Design review of an antibody Fv against an AbiEii/AbiGii family toxin

The target was a nucleotidyl transferase AbiEii/AbiGii toxin family protein from Actinomycetes, possibly a single domain of it.

Target sequence (residues unprefixed): MARTRTPRQALGEHFAEKLHALTRDYGDWPNTRVKDLVDLVLLIENGLAPDGELVDVCRHVFTVRATHALPEEIPDLPPRWDIDYPTQAQGLTNVPADLSSALGFVRDFWQRTIACDHGGRERH

Starting Fv (heavy chain H: and light chain L:, each numbered sequentially): VH: EVQLVESGGGLVQPGGSLRLSCAASGLTISRYGMRWVRQAPGKGLEWVSLINKKGQIFYADSVKGRFIISRHNSKNILYLQMNSLRAEDTAVYFCARDKGSSVYGVWGQGTAVTVSA VL: DIQLTQSPSFLSASVGDRVTITCRASQGILDELAWYQQKPGRAPKLLIYAASNLQSGVPSRFSGSGSGTVFTLTISSLQPEDFATYYCQQAYNAAGTFGQGTKLEIK

Co-folded model of the target and the binder:
């Protein structure tokens, strides 16, 4: 199945897949996906808009993946990321490279995004 | 040490029922997704069912409506109730812990089920 | 419904050989692919997760690559203990389904 999509749709899909990866339950697995948080920060810094279209894309991705529900809040991340995240984010992001700042930045963006979703507004 | 031990396999006639058990030690099954996978003689691995840690349940199309996954949290046992058994259900049945992200982690050694007239 | 097709289904090789096994998905699954080794009469063992991450305790001669729809497992120098059946498995959705397997035999 061929896919043709706008640059905006591609950014939204990247965000949705990274949000899915960030919020997935890894159990007792050593979480090596700390770069997904770096990528989310970079997507937002690169101009991704917190709007209803993004909510629709995220809802679609989570429905297709069918592993867990679209989160209302981004959960706490593994404590060892206090060390791992700064190592990977240093020099790449404008947001300070500590985990607390990065998580707060993405949480604020997500809250503003889902505020655009008034009772599951339908698009299409 | 984490261990999963399946039991309850055996010979059963078509149309019959059988209940498999998977006893866990060294882990609390309610904290993880738990899965059944089967392997017919000389064949590959086939996913059968999942119960995730939130209690949501999923089945392969081939067993939906006939098989029921469940768990008893205080006994730390996973079950697979198999009803309306068919010849194509003949396989070794493994239980496995979902390690997270739909990846299979700890596996049991399996219990054999034979469905034959 | 995500179908995984492995190639080859059988592979005959000698100790010391480099082998590559391919897994093709019926749709894009990003990097959500795992590889397992199974020896006769034994449960499968996880080798690779998320396409390229080596599971703890797995020898470094095993490696994985790929994204989207095509993935490979490579064994850089076969050892006697590597003769087994290998399975790919998609971790993209809750089903977590398997490829049909590749039997690696000693030549």
């Amino acid at each position: 199945m061929a896919r043709t999509r706008t640059p905006r749709q591609a950014l939204g899909e990247h965000f949705a897949e990274k949000l899915h990866a960030l919020t997935r339950d890894y159990g007792d697995w050593p979480n090596t996906r700390v770069k997904d948080l770096v990528d989310l920060v970079l997507l937002i810094e690169n101009g991704l808009a917190p709007d209803g279209e993004l909510v629709d894309v995220c809802r679609h991705v989570f429905t297709v993946r069918a592993t867990h529900a679209l989160p209302e809040e981004i959960p706490d991340l593994p404590p060892r990321w206090d060390i791992d995240y700064p190592t990977q984010a240093q020099g790449l992001t404008n947001v300070p490279a500590d985990l607390s700042s990065a998580l707060g930045f993405v949480r604020d963006f997500w809250q503003r995004t889902i505020a655009c979703d008034h009772g599951g507004r339908e698009r299409h | 040490e984490v261990q999963l031990v399946e039991s309850g396999g055996g010979l059963v006639q078509p149309g019959g029922s059988l209940r498999l058990s998977c006893a866990a030690s060294g882990l609390t099954i309610s904290r993880y997704g738990m899965r059944w996978v089967r392997q017919a003689p000389g064949k590959g691995l086939e996913w059968v069912s999942l119960i995730n840690k939130k209690g949501q349940i999923f089945y392969a199309d081939s067993v939906k409506g006939r098989f029921i996954i469940s768990r008893h949290n205080s006994k730390n046992i996973l079950y697979l109730q198999m009803n309306s058994l068919r010849a194509e259900d003949t396989a070794v049945y493994f239980c496995a812990r979902d390690k997270g992200s739909s990846v299979y982690g700890v596996w049991g050694q399996g219990t054999a089920v034979t469905v034959s007239a | 419904d995500i179908q995984l097709t492995q190639s080859p289904s059988f592979l005959s090789a000698s100790v010391g050989d480099r082998v590559t096994i391919t897994c093709r998905a019926s749709q894009g699954i990003l990097d959500e692919l795992a590889w397992y080794q199974q020896k006769p009469g034994r449960a499968p063992k996880l080798l690779i997760y998320a396409a390229s991450n080596l599971q703890s305790g797995v020898p470094s001669r095993f490696s994985g690559s790929g994204s989207g729809t095509v993935f490979t497992l490579t064994i850089s120098s076969l050892q006697p203990e590597d003769f087994a059946t290998y399975y790919c498995q998609q971790a993209y959705n809750a089903a977590g389904t398997f490829g049909q397997g590749t039997k690696l035999e000693i030549k």

Every structure and effect reported here was computed rather than measured.

In the first trial, the L:Y92F substitution was predicted to reduce affinity for the target. L:Y92, in CDR-L3, had packed against R65 and hydrogen-bonded to it through the backbone. Phenylalanine could in principle do both, but the variant could not be placed reliably, and those contacts did not explain the loss. The starting Fv remained the working design.

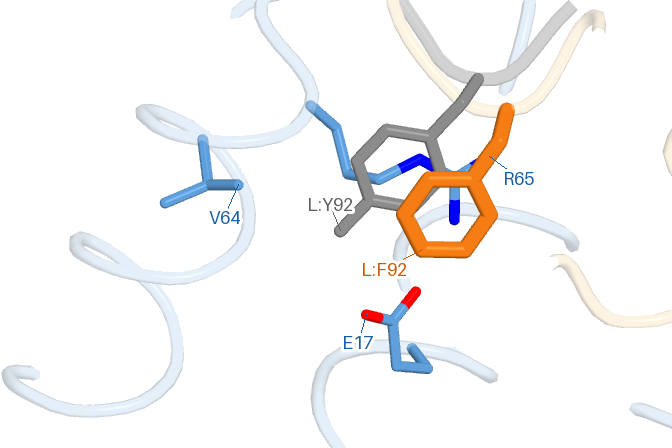
L:Y92F with target E17, V64 and R65, showing the old side chain in gray, the new one in orange and the target in blue. The close-ups each come from a single predicted structure, whose polar contacts are dashed; only those that persist from model to model count as bonds in the text.

H:S102E, applied to CDR-H3, yielded a tighter predicted binder. The serine's hydrogen bond to R24 gave way to glutamate packing against T67, while H:K99 gained packing on D28 and L:L46 on W29. The benefit may have come from the longer reach, these wider adjustments, or added negative charge near an arginine. The mutation entered the working design.

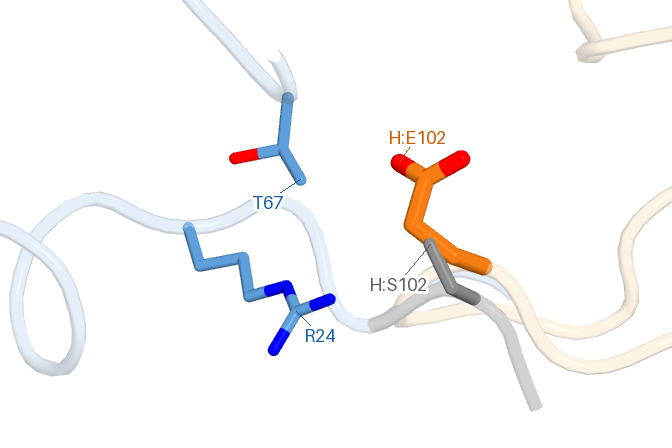
H:S102E with target R24 and T67.

The binder with L:E32R was expected to bind far less avidly than the working design. L:E32, in CDR-L1, had formed salt bridges with both R24 and R65, and no dependable pose emerged without it. Reversing the charge presumably replaced two attractions with repulsion between arginines. The glutamate was retained.

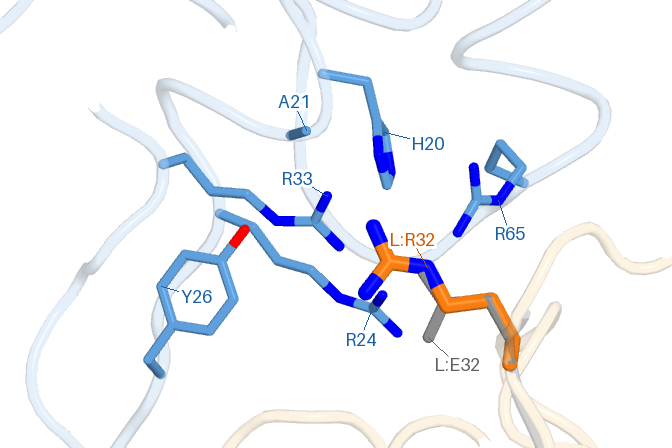
L:E32R laid onto the earlier design's pose, with target H20, A21, R24, Y26, R33 and R65.

At the same position, the L:E32D substitution enhanced predicted affinity. Aspartate preserved both salt bridges with a side chain one methylene shorter. Together, the two trials suggested that R24 and R65 called for a negative partner, and that the shorter acid fitted them better or gave up less flexibility on binding. L:D32 was carried forward.

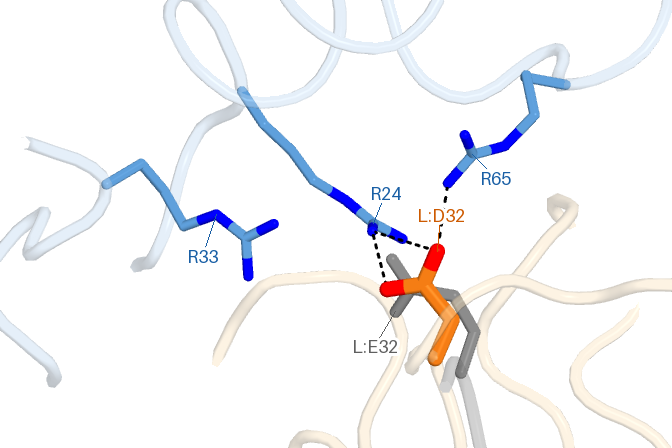
L:E32D with target R24, R33 and R65.

H:F58I+L:N93V+L:A94F yielded a much looser binder in the prediction. H:F58, in CDR-H2, had rested on A66. In CDR-L3, L:N93 had packed against R65, while L:A94 touched A66 and shared a backbone hydrogen bond with R65. The variant had no reliable pose. A phenyl ring may have crowded the close backbone approach at L:A94, but no single mutation could be blamed, and all three were dropped.

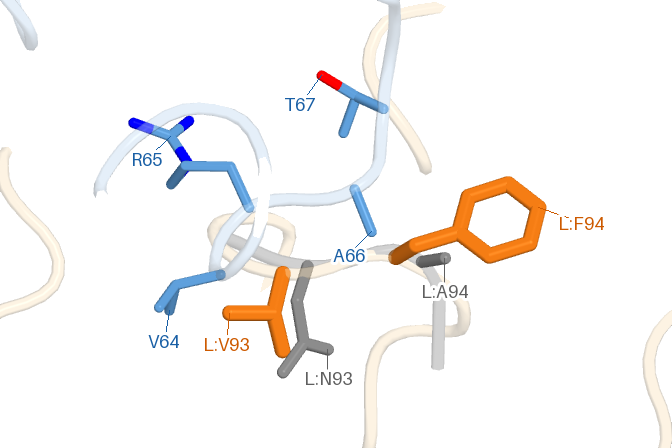
L:A94F and L:N93V with target V64, R65, A66 and T67.

With L:N93L alone, the binder was expected to bind more avidly than the working design. The asparagine had lain against R65, whereas leucine packed on the helical residue V64, and neighboring L:Y92 gained contact with E17. Pairing an aliphatic side chain with an exposed valine plausibly buried nonpolar surface that the amide had served poorly. The leucine was kept.

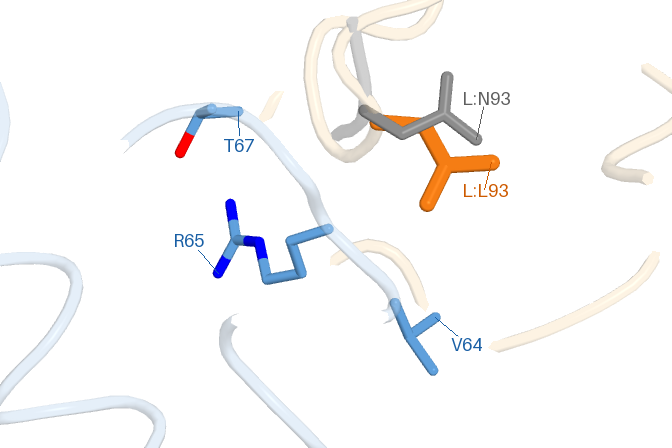
L:N93L with target V64, R65 and T67.

The H:S101Q substitution was predicted to be about neutral for affinity. Like serine, glutamine at this CDR-H3 position packed against R24 and Y26 and used its backbone to hydrogen-bond to R24 and to the backbone of D25. Because those bonds came from the main chain, the side chain appeared to have some freedom. The working design was left unchanged.

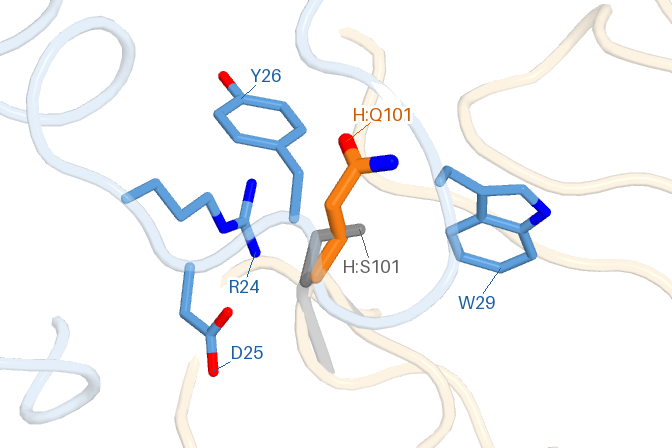
H:S101Q with target R24, D25, Y26 and W29.

H:K99W+H:G100Y+L:D31E yielded a far looser predicted binder. H:K99, in CDR-H3, had made a salt bridge and a backbone hydrogen bond with D28 and packed on D28 and W29. H:G100 had only grazed D25, Y26, G27 and W29, and L:D31 in CDR-L1 had paired with R33. The variant's position on the target was uncertain. Losing the lysine's charge and forcing two aromatic side chains against the target loop were plausible causes, though the three mutations were not separated. None was adopted.

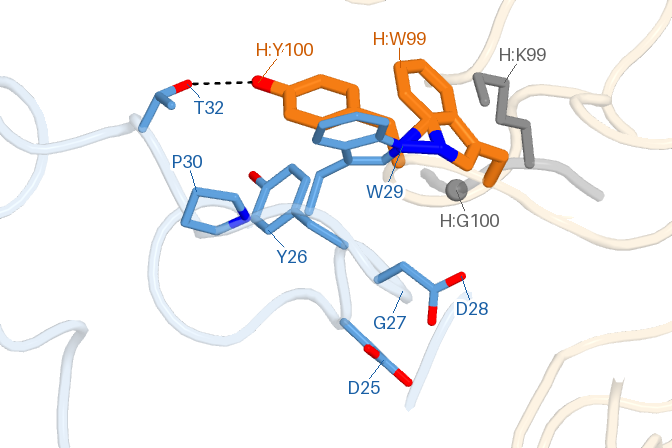
H:K99W and H:G100Y with target D25, Y26, G27, D28, W29, P30 and T32.

The binder with L:Y49F was expected to bind much less avidly than the working design. This framework position packed against W29 both as tyrosine and as phenylalanine. Only a hydroxyl had been removed, and the contacts offered no explanation for so large a drop. The tyrosine stayed.

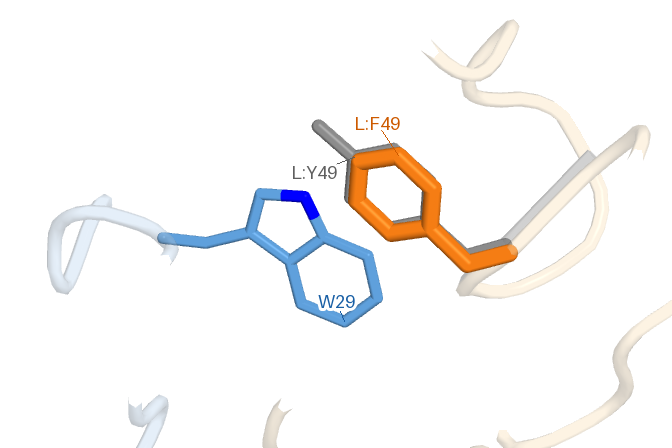
L:Y49F with target W29.

The combined H:F58H+H:S101Q+L:Q55E substitutions enhanced predicted affinity. Histidine only brushed A66, where H:F58 had packed, and H:Q101 repeated the serine's contacts. In CDR-L2, L:Q55 had scarcely reached W29, but the glutamate hydrogen-bonded to it, consistent with a carboxylate accepting a bond from the indole NH. Since H:S101Q had been neutral alone, the gain probably involved the other mutations, although neither was isolated. All three joined the working design.

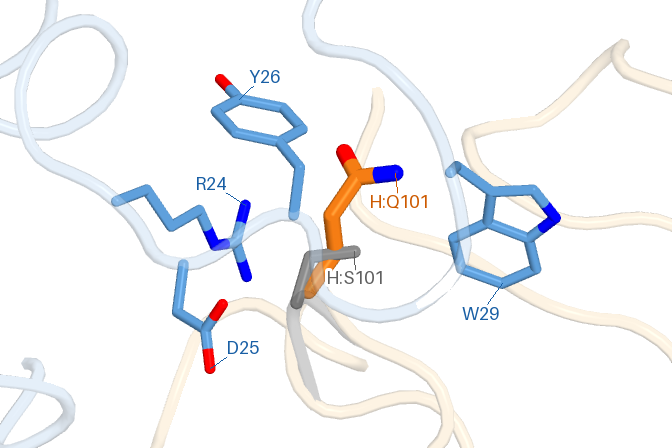
H:S101Q with target R24, D25, Y26 and W29.

L:A94Q, applied to this binder, yielded a much looser one in the prediction. Glutamine retained the alanine's backbone hydrogen bond with R65 and its packing on A66 and T67, and added a hydrogen bond to the backbone of A66. The contacts alone therefore did not account for the loss. A larger polar side chain may have been costly to accommodate so near the target's main chain, which would also fit the earlier variant containing L:A94F. Alanine was retained.

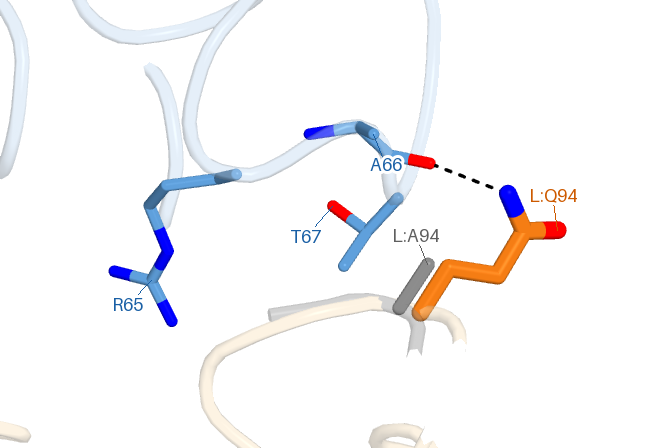
L:A94Q with target R65, A66 and T67.

When L:Y92F was tried on the current working design, the binder was expected to bind less avidly. By now the tyrosine hydrogen-bonded to E17 and packed against it, in addition to its contacts with R65. Phenylalanine kept the R65 packing and backbone bond but lost both interactions with E17. This suggested that the hydroxyl tied the ring to the acidic side chain, and it agreed with the preference for tyrosine in the first trial. The mutation was set aside.

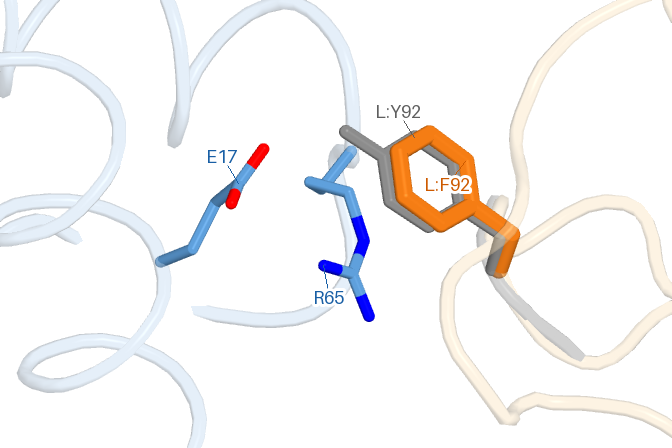
L:Y92F with target E17 and R65.

The H:K53D substitution reduced predicted affinity. The lysine, in CDR-H2, had formed a salt bridge with D25, and aspartate instead put a like charge close to it. Repulsion was the likely cause: acids had suited the target's arginines, but this part of its loop was itself acidic. H:K53 was kept.

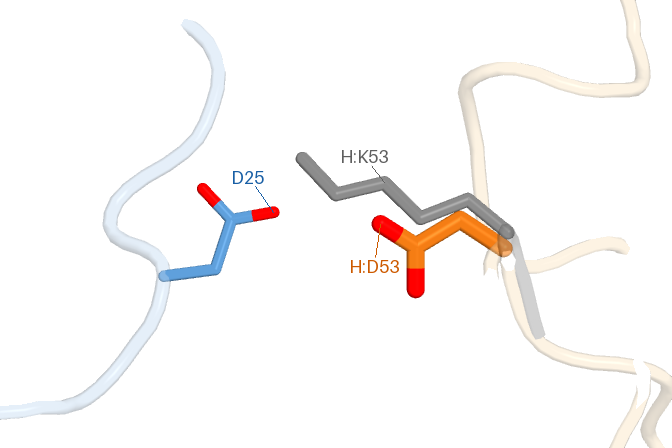
H:K53D with target D25.

L:Y49V yielded a binder predicted to be roughly equivalent to the working design. Valine still packed against W29, and L:E55 gained packing there too. Neither the ring nor the hydroxyl therefore seemed essential in this background, which left the large loss with L:Y49F unexplained, although that trial had preceded L:Q55E. The working design kept its tyrosine.

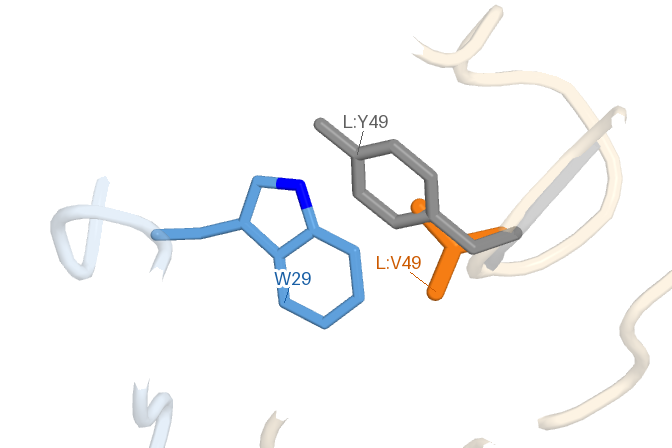
L:Y49V with target W29.

The binder with L:L93I was expected to bind about as avidly as the working design. Leucine by this stage packed against both V64 and R65, and isoleucine did the same. Nonpolar bulk of this size appeared to matter more than where the side chain branched. Leucine remained.

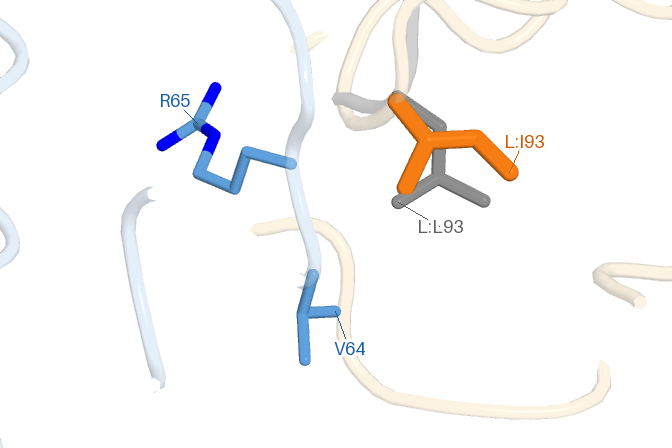
L:L93I with target V64 and R65.

The best design overall was the one reached in the tenth trial, carrying H:F58H+H:S101Q+H:S102E+L:E32D+L:Q55E+L:N93L. It was predicted to bind far better than the starting Fv, with a confidently modelled interface in which H:E102 also formed a salt bridge with R24.

Final sequence: VH: EVQLVESGGGLVQPGGSLRLSCAASGLTISRYGMRWVRQAPGKGLEWVSLINKKGQIHYADSVKGRFIISRHNSKNILYLQMNSLRAEDTAVYFCARDKGQEVYGVWGQGTAVTVSA VL: DIQLTQSPSFLSASVGDRVTITCRASQGILDDLAWYQQKPGRAPKLLIYAASNLESGVPSRFSGSGSGTVFTLTISSLQPEDFATYYCQQAYLAAGTFGQGTKLEIK

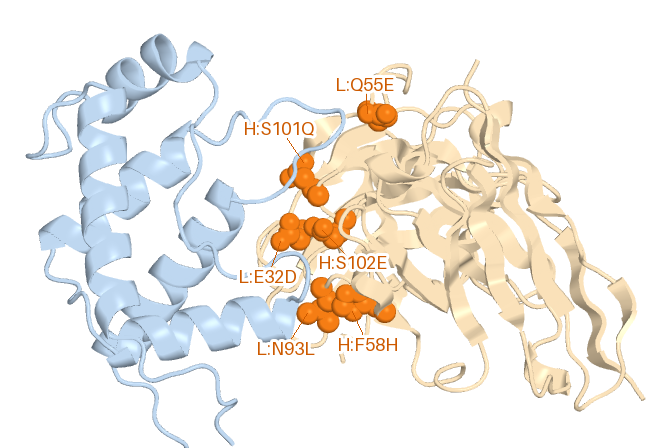
The whole final complex, with the target in pale blue, the binder in pale orange and the side chains that differ from the start as orange spheres.

Overall, the predictions favored charges matched residue by residue. The target's arginines were met by acids: L:D32 bridged R24 and R65, where aspartate outperformed glutamate, H:E102 added a second partner for R24, and L:D31 paired with R33. Its aspartates were met by bases, H:K53 at D25 and H:R97 and H:K99 at D28. Of these pairings, those at L:D31, H:R97 and H:K99 were never tested individually.

Around the charges, the predictions favored tyrosine at L:Y92 for E17 and R65, leucine or isoleucine at L:L93 for V64, and a small side chain at L:A94 beside R65, A66 and T67. W29 was enclosed by H:K99, H:V103, L:L46 and L:Y49, with a hydrogen bond from L:E55. Backbone hydrogen bonds from H:K99, H:Q101, L:A91, L:Y92 and L:A94 completed the interface, and serine served about as well as glutamine at H:Q101.

The predictions argued against reversing the charge at L:D32 or H:K53, enlarging L:A94, and putting phenylalanine at L:Y92 or L:Y49, although valine was tolerated at the latter. Large aromatics at H:K99 and H:G100 also looked risky, on the weaker evidence of a combined trial.